# Shaping a nanobody against a DUF211 protein

The starting design is a nanobody modelled with its CDR2 against a helical surface of the target, a DUF211 domain-containing protein from Thermoprotei. CDR3 and part of the framework also make contact.

Target sequence: MIKRLVLDVLIPIKGPSIVDIAENLSRVKGVNAVNITVKEVDVETQNIIVVIEGENIDFGETRVLIEELGGVIHSVDQVVAGKKIVEVPREIYEEL

Starting nanobody: EVQLVESGGGLVQAGGSLRLSCVASGIGASVYSLAWYRQPPGNERDWVATITRFGAAYADSVKGRFTVSRDNAKNTLYLQMNSLEPEDTATYYCWDYRNKIWGQGTLVTVSS

This is the structural model for those sequences.
């Protein structure tokens, strides 16, 4: 039962915007909230971080929709599953 | 394997309308993985419109004038182009995101 996905996604500069992508992803079954942050912009592509929170999120449906909007999932950086969200403890998380 | 054939281009006066079609055929073809792009003379391809299960998205330059739609039974993507301007002159391409293929394109020329 997936509650959070954090995805590193590449999208073309010439294509649907992060606004279009966020609006579409927010309508996926089980999704309660979407945050999209631009990490890096290149000449032809943007690297974005997509955070999706909700209840019983369907990763397959999420992936297909991102692809329809011209995106490519580069990596799945975080998955939270189960009855509640468990955050990364600060002891494991180092500040630099 | 997957083939995309665009049609409906031609010469039209400014203010006129055209409807483009893109027919997807072959094993693995799906209208749901298609989008419209265009390449103006001497320029790079630009995105025009995408349709998802939740609706349509458009480039700012065509919002309110162009409408993307699909016919699942015919496996066909449409682009209704109204209020055409000379700046819309381009070769219009269908792009398949899943199979990573382009159609041959259909030329639209808008005269003043």

Residues are numbered sequentially along each chain, without an antibody numbering scheme. Every structure and binding outcome here is computed, and none has been measured.

In CDR2, Thr52 hydrogen-bonds to target Asn24 and lies against Leu65 and Leu69, while Arg53 forms a salt bridge with target Glu61. Phe54 covers target Asn24, Arg27, Val28 and Leu65, and Ala57 meets target Asp20. Tyr97 of CDR3 rests against target Glu68 and Gly70. In the framework, Asp46 pairs with target Lys14, and Trp47 lines the target's Lys14–Pro16 loop.

Each mutant is made from the running best and compared with it. All substitutions are in the nanobody.

## 1. Val31Ile

Before Val31Ile goes on the order sheet, is it predicted to hurt binding? Yes, predicted binding suffers. Neither valine nor the larger isoleucine keeps in touch with the target from this CDR1 position, so the contacts do not explain the decline. The starting design remains the running best.

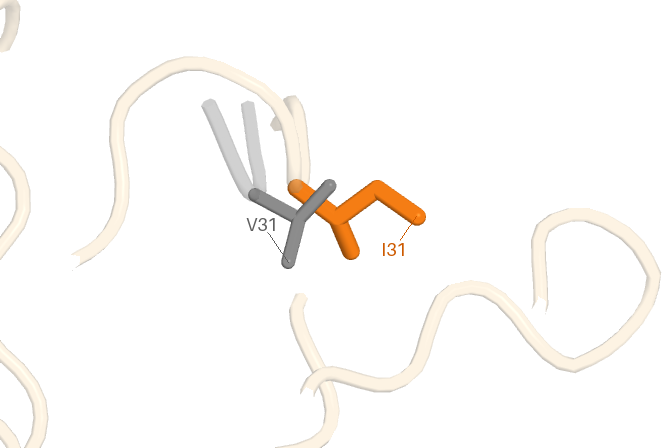
Val31Ile, with no target residue near enough to draw; close-ups show old side chains in gray, new ones in orange and target residues in blue. Each close-up shows one of several predicted models, with close polar atoms joined by dashes; only those that persist from model to model count as bonds in the text.

## 2. Thr50Lys + Phe54Met

Should we expect Thr50Lys + Phe54Met to boost binding? No, expect a steep decline. Thr50 only grazes target Pro16 and Glu68, whereas lysine hydrogen-bonds to the Glu68 backbone. Met54 keeps target Arg27, Val28 and Leu65 but loses Asn24 and the backbone hydrogen bond to Arg27. The nanobody shifts, and Arg53 loses its salt bridge. The long lysine may force that movement, but the two substitutions cannot be separated. Both are dropped.

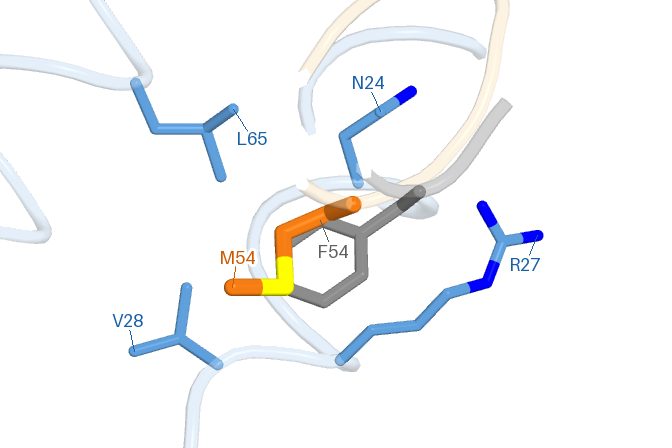
Phe54Met with target Asn24, Arg27, Val28 and Leu65.

## 3. Arg53Lys

What does Arg53Lys do to predicted affinity? It decreases. Lysine retains the salt bridge with target Glu61, and nanobody Trp47 even gains a backbone hydrogen bond with target Lys14. Positive charge alone therefore seems insufficient, and arginine's broader hydrogen-bonding group may matter. Arg53 stays.

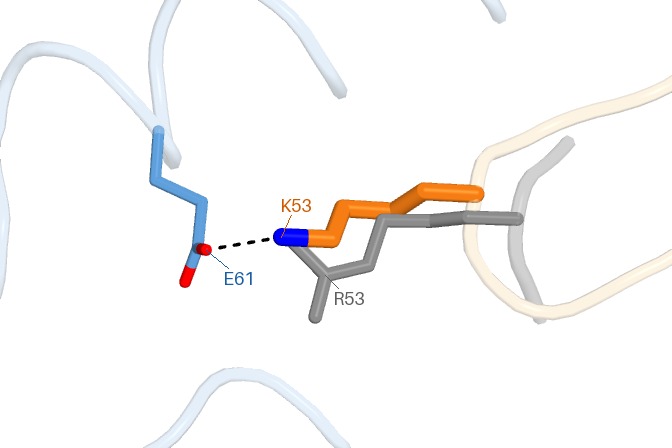
Arg53Lys with target Glu61.

## 4. Phe54Val

Is Phe54Val predicted to hurt binding? No, it is essentially neutral. Valine still meets target Asn24, Arg27 and Leu65, but gives up Val28 and the hydrogen bond to Arg27. Nearby, Arg53 reaches target Val64, and the backbones of Arg53 and Ala56 bond to target Glu68 and Asn24 respectively. These gains may offset the missing ring. The running best is unchanged.

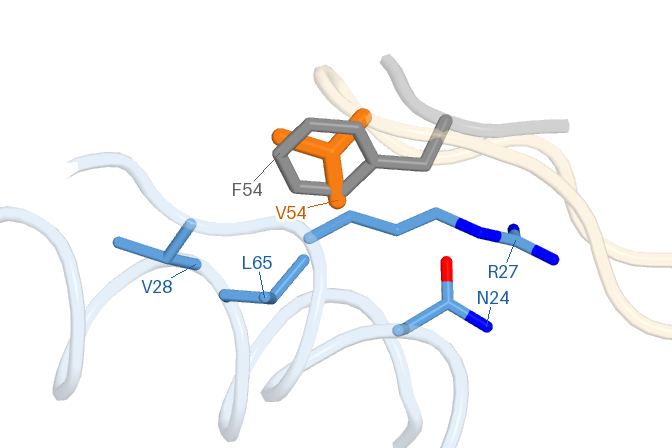
Phe54Val with target Asn24, Arg27, Val28 and Leu65.

## 5. Tyr97Thr

Should we expect Tyr97Thr to strengthen binding? No, expect no real change. Tyrosine lies against target Glu68 and Gly70, while threonine merely brushes Glu67 and Glu68. Losing that contact costs little, which suggests that the ring contributes little. The substitution is not kept.

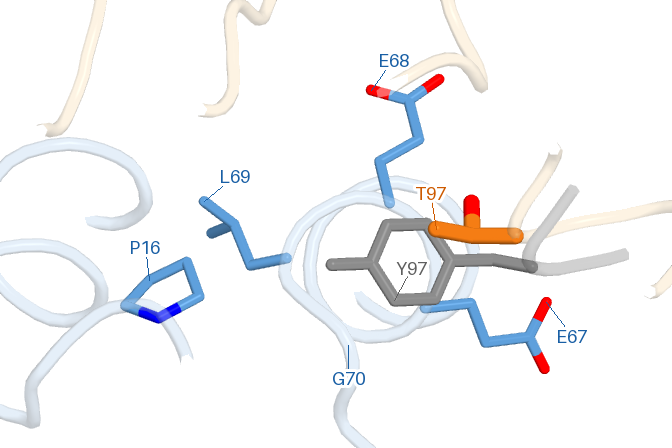
Tyr97Thr with target Pro16 and Glu67 through Gly70.

## 6. Thr52Val + Ala57Glu

How does Thr52Val + Ala57Glu affect predicted affinity? Affinity falls. Valine has threonine's shape and touches target Leu65, Glu68 and Leu69, but lacks the hydroxyl to bond with Asn24. Glu57 does bond to Asn24, yet brings a negative charge close to target Asp20. Either the lost hydroxyl or the repulsion could be responsible, and neither substitution is kept.

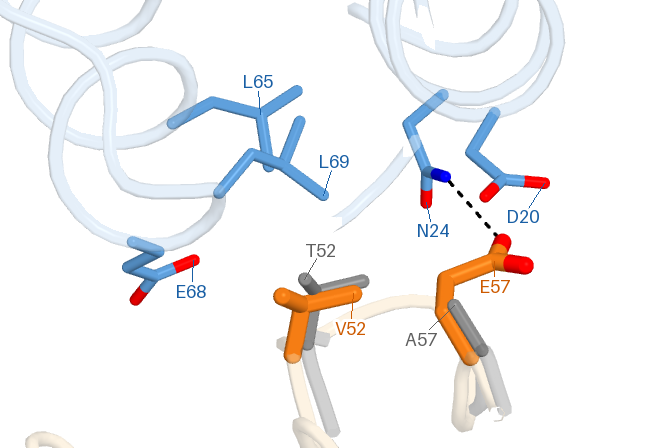
Thr52Val + Ala57Glu with target Asp20, Asn24, Leu65, Glu68 and Leu69.

## 7. Arg53Leu + Tyr97Phe

Would ordering Arg53Leu + Tyr97Phe cost us binding? Yes, predicted binding suffers badly. Leu53 loses the salt bridge with target Glu61 and finds no lasting replacement. Phe97 meets target Glu67 and Glu68 instead of Glu68 and Gly70, and nanobody Phe54 lets go of target Asn24. Removing a positive charge beside an acidic surface is a plausible cause, though this pair does not isolate it. Both are discarded.

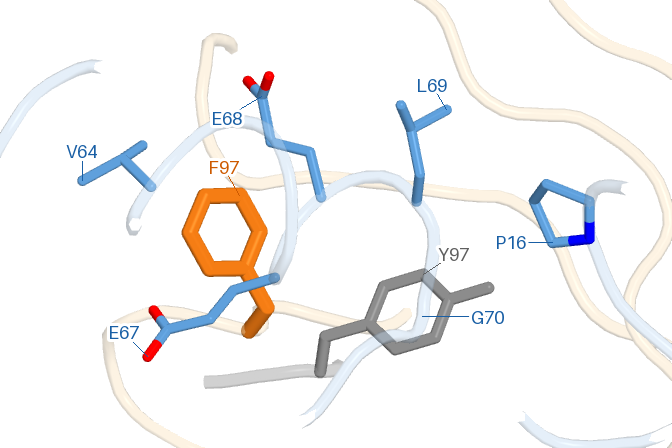
Tyr97Phe with target Pro16, Val64 and Glu67 through Gly70.

## 8. Arg53Tyr

Is a boost in binding likely from Arg53Tyr? No, expect a decline. The salt bridge with target Glu61 gives way to a hydrogen bond from the residue's backbone to Glu68. Nanobody Tyr37 and Tyr97 gain bonds to the backbones of target Lys14 and Glu68 respectively, while Phe54 loses target Asn24. The new bonds apparently cannot make up for these losses, so arginine stays.

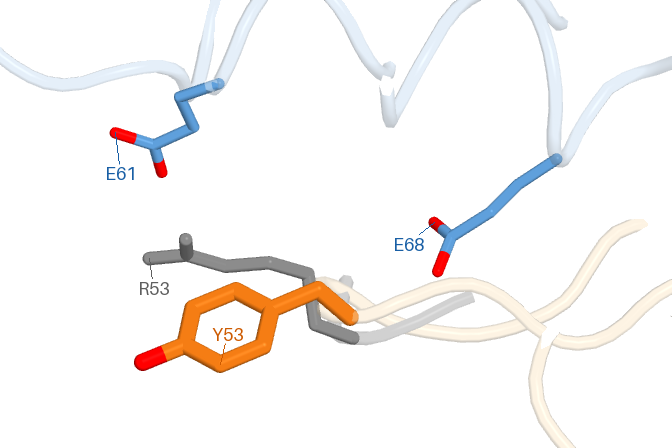
Arg53Tyr with target Glu61 and Glu68.

## 9. Tyr32Arg + Phe54Tyr

What is the predicted effect of Tyr32Arg + Phe54Tyr on affinity? There is no discernible effect. Arg32 in CDR1, like the tyrosine before it, only skims target Glu68 and forms no salt bridge. Tyr54 keeps target Arg27, Val28 and Leu65, loses Asn24 and adds a hydrogen bond to Glu61, perhaps an even trade. The starting design still leads.

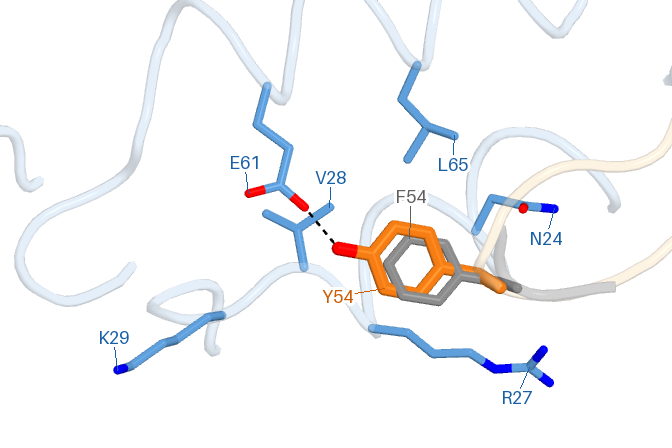
Phe54Tyr with target Asn24, Arg27, Val28, Lys29, Glu61 and Leu65.

## 10. Thr50Gly

Before we order Thr50Gly, is it predicted to weaken binding? Yes, it is. Threonine's light contact with target Pro16 and Glu68 disappears with the side chain. Threonine may also steady the base of CDR2, which flexible glycine would do poorly. Thr50 stays.

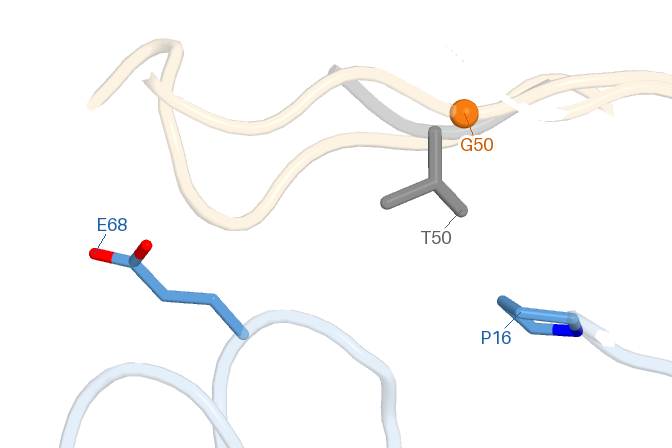
Thr50Gly with target Pro16 and Glu68.

## 11. Ser33Gly

Should we expect Ser33Gly to boost binding? Yes, a boost is predicted. Ser33 in CDR1 has no lasting target contact, and glycine only brushes target Glu68. The gains lie elsewhere: framework Tyr37 and Arg45 hydrogen-bond with target Lys14, and Thr50 settles against target Pro16. The effect is probably indirect, through a closer fit to that loop. This mutant becomes the running best.

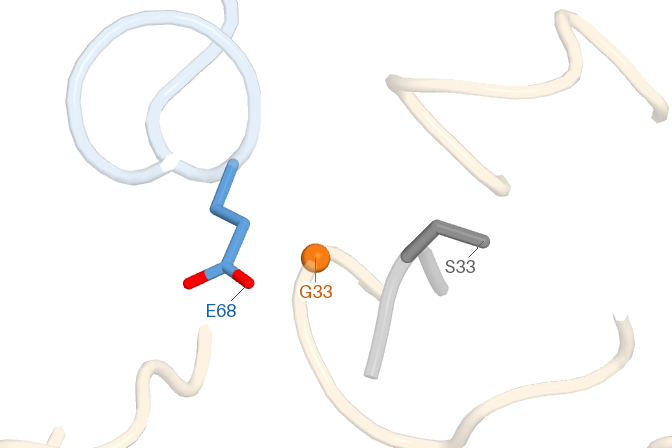
Ser33Gly with target Glu68.

## 12. Tyr32Met + Gly33Met

How does predicted affinity respond to Tyr32Met + Gly33Met? It hardly moves. Position 32 still just grazes target Glu68, while Met33 lies against Glu67 and Glu68. Since a long side chain is tolerated in this pair, small size alone is unlikely to explain glycine's advantage over serine. The running best keeps Tyr32 and Gly33.

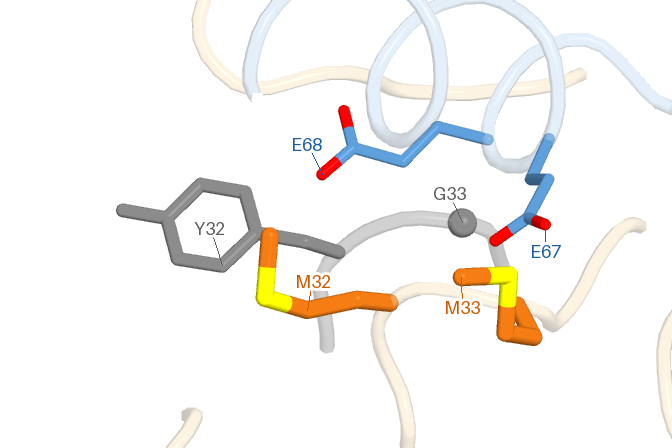
Tyr32Met + Gly33Met with target Glu67 and Glu68.

## 13. Tyr97Asn

Would Tyr97Asn hurt predicted binding? No, it helps. In the running best, tyrosine touches target Glu68, Leu69 and Gly70. Asparagine gives up Leu69 but hydrogen-bonds to the Glu68 backbone, and nanobody Ala57 gains target Pro16. Backbone carbonyls at a helix end are often free to accept a bond, which may explain why the amide gains where threonine does not. Asn97 joins Gly33 in the running best.

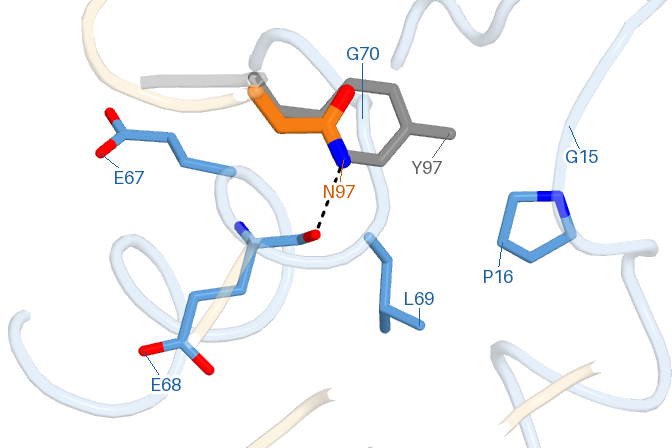
Tyr97Asn with target Gly15, Pro16 and Glu67 through Gly70.

## 14. Tyr32Leu

Can we expect tighter binding from Tyr32Leu? No, expect about the same. Tyr32 now rests against target Glu68, and leucine reaches it only lightly. Together with the arginine and methionine mutants, this suggests that little depends on this side chain. Tyr32 stays.

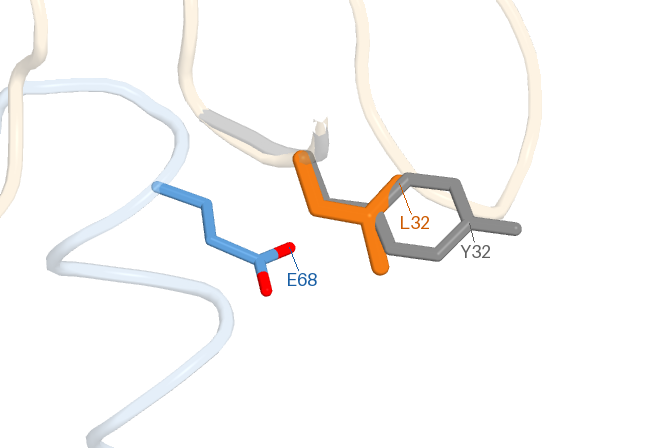
Tyr32Leu with target Glu68.

## 15. Phe54Val + Ala56Thr

What does Phe54Val + Ala56Thr do to predicted affinity? It increases. Valine trades target Val28 for Asn24 while keeping Arg27 and Leu65. Ala56 has no stable contact, whereas the Thr56 backbone bonds to target Asn24. Thr52 and Arg53 also close in on target Glu68, suggesting a better-seated CDR2. Phe54Val alone is neutral in mutant 4, but that background differs, so the credit belongs to the pair. Both enter the running best.

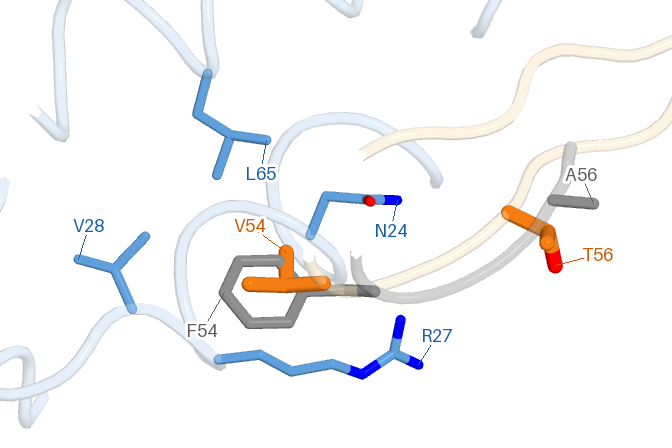
Phe54Val + Ala56Thr with target Asn24, Arg27, Val28 and Leu65.

## 16. Thr52Asn

If Thr52Asn goes on the order sheet, should we expect binding to suffer? Yes, predicted binding drops sharply. Asparagine keeps the hydrogen bond to target Asn24 and the contact with Leu65, but loses Glu68 and Leu69. Nanobody Arg45 and Trp47 release target Lys14 and Thr50 leaves Pro16, although Asn97 gains a bond to the target's Glu67 backbone. Threonine's branched, partly nonpolar shape seems to matter beyond its hydrogen bond, and it stays.

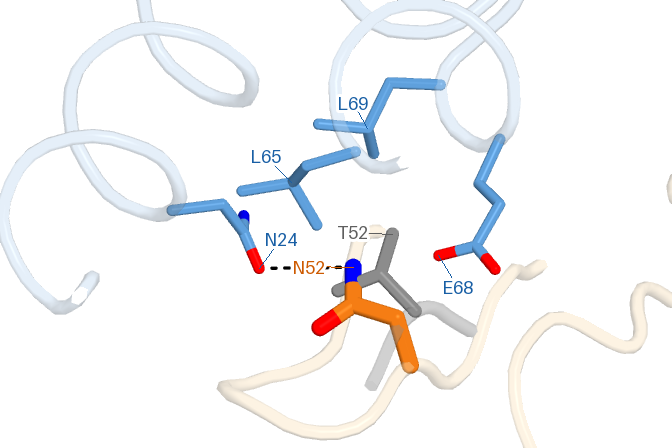
Thr52Asn with target Asn24, Leu65, Glu68 and Leu69.

## 17. Val54Asp + Arg98Leu

Should we expect Val54Asp + Arg98Leu to improve binding? No, expect a large decline. Asp54 keeps target Leu65, loses Asn24 and Arg27, and sits near the like charge of Glu61. In CDR3, Leu98 removes arginine's possible repulsion with target Arg63, but also its salt bridge with Glu67 and contact with Val64. Nanobody Gly55 gains a bond to target Asn24, while Trp47 loses Lys14. Both substitutions make the nanobody more negative against acidic residues, so either could contribute. Neither is kept.

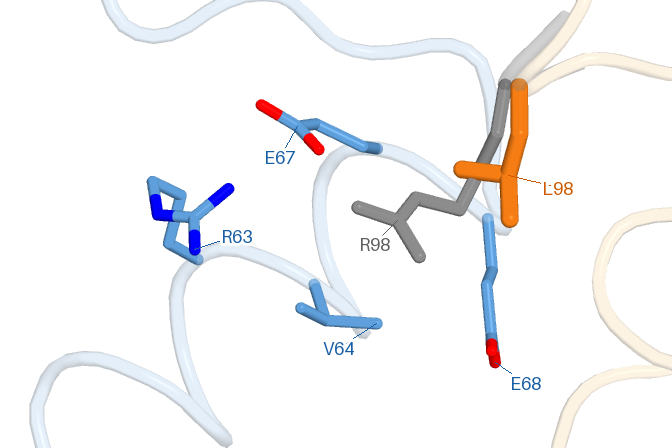
Arg98Leu with target Arg63, Val64, Glu67 and Glu68.

## 18. Thr52Gly

What is the predicted effect of Thr52Gly on affinity? Affinity decreases. Glycine loses the hydrogen bond to target Asn24 and the contacts with Leu65 and Leu69, and only skims Glu68. Nanobody Thr50 reaches Leu69 and the Gly55 backbone bonds to Asn24, which may cushion the loss. The running best keeps Thr52.

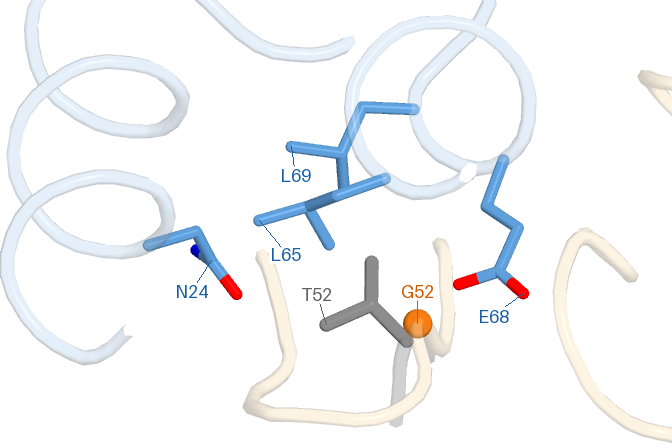
Thr52Gly with target Asn24, Leu65, Glu68 and Leu69.

## What the predictions favor

The overall best is mutant 15, carrying Ser33Gly + Phe54Val + Ala56Thr + Tyr97Asn. It is predicted to bind far better than the starting design, with a confidently modelled interface.

Final nanobody: EVQLVESGGGLVQAGGSLRLSCVASGIGASVYGLAWYRQPPGNERDWVATITRVGTAYADSVKGRFTVSRDNAKNTLYLQMNSLEPEDTATYYCWDNRNKIWGQGTLVTVSS

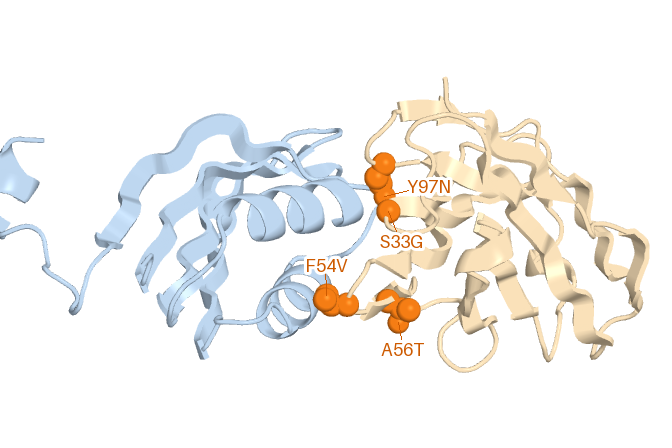
The final complex, with the target pale blue, the nanobody pale orange and side chains that differ from the start as orange spheres.

The predictions favor a CDR2 fitted closely to the target's helices. Position 52 does best as threonine, which both bonds to target Asn24 and fits against Leu65 and Leu69. Position 53 prefers arginine, whose salt bridge is with target Glu61 at the start and Glu68 in the final model. Position 54 accepts valine or an aromatic ring over target Arg27 and Leu65, with valine favored alongside Thr56.

In CDR3, the models favor asparagine at 97, bonding to the target's Glu68 backbone, and retain Arg98 opposite target Glu67. Nanobody Tyr37 and Glu44 through Trp47 hold target Lys14, while Trp47, Thr50 and Ala57 meet target Pro16. In CDR1, glycine at 33 outperforms serine, and position 32 is permissive.

The predictions argue against replacing Thr50, Thr52 or Arg53, or enlarging Val31 to isoleucine. On the less certain evidence of paired substitutions, they also discourage removing Arg98 or placing acidic side chains at 54 and 57, next to the target's own negative charges.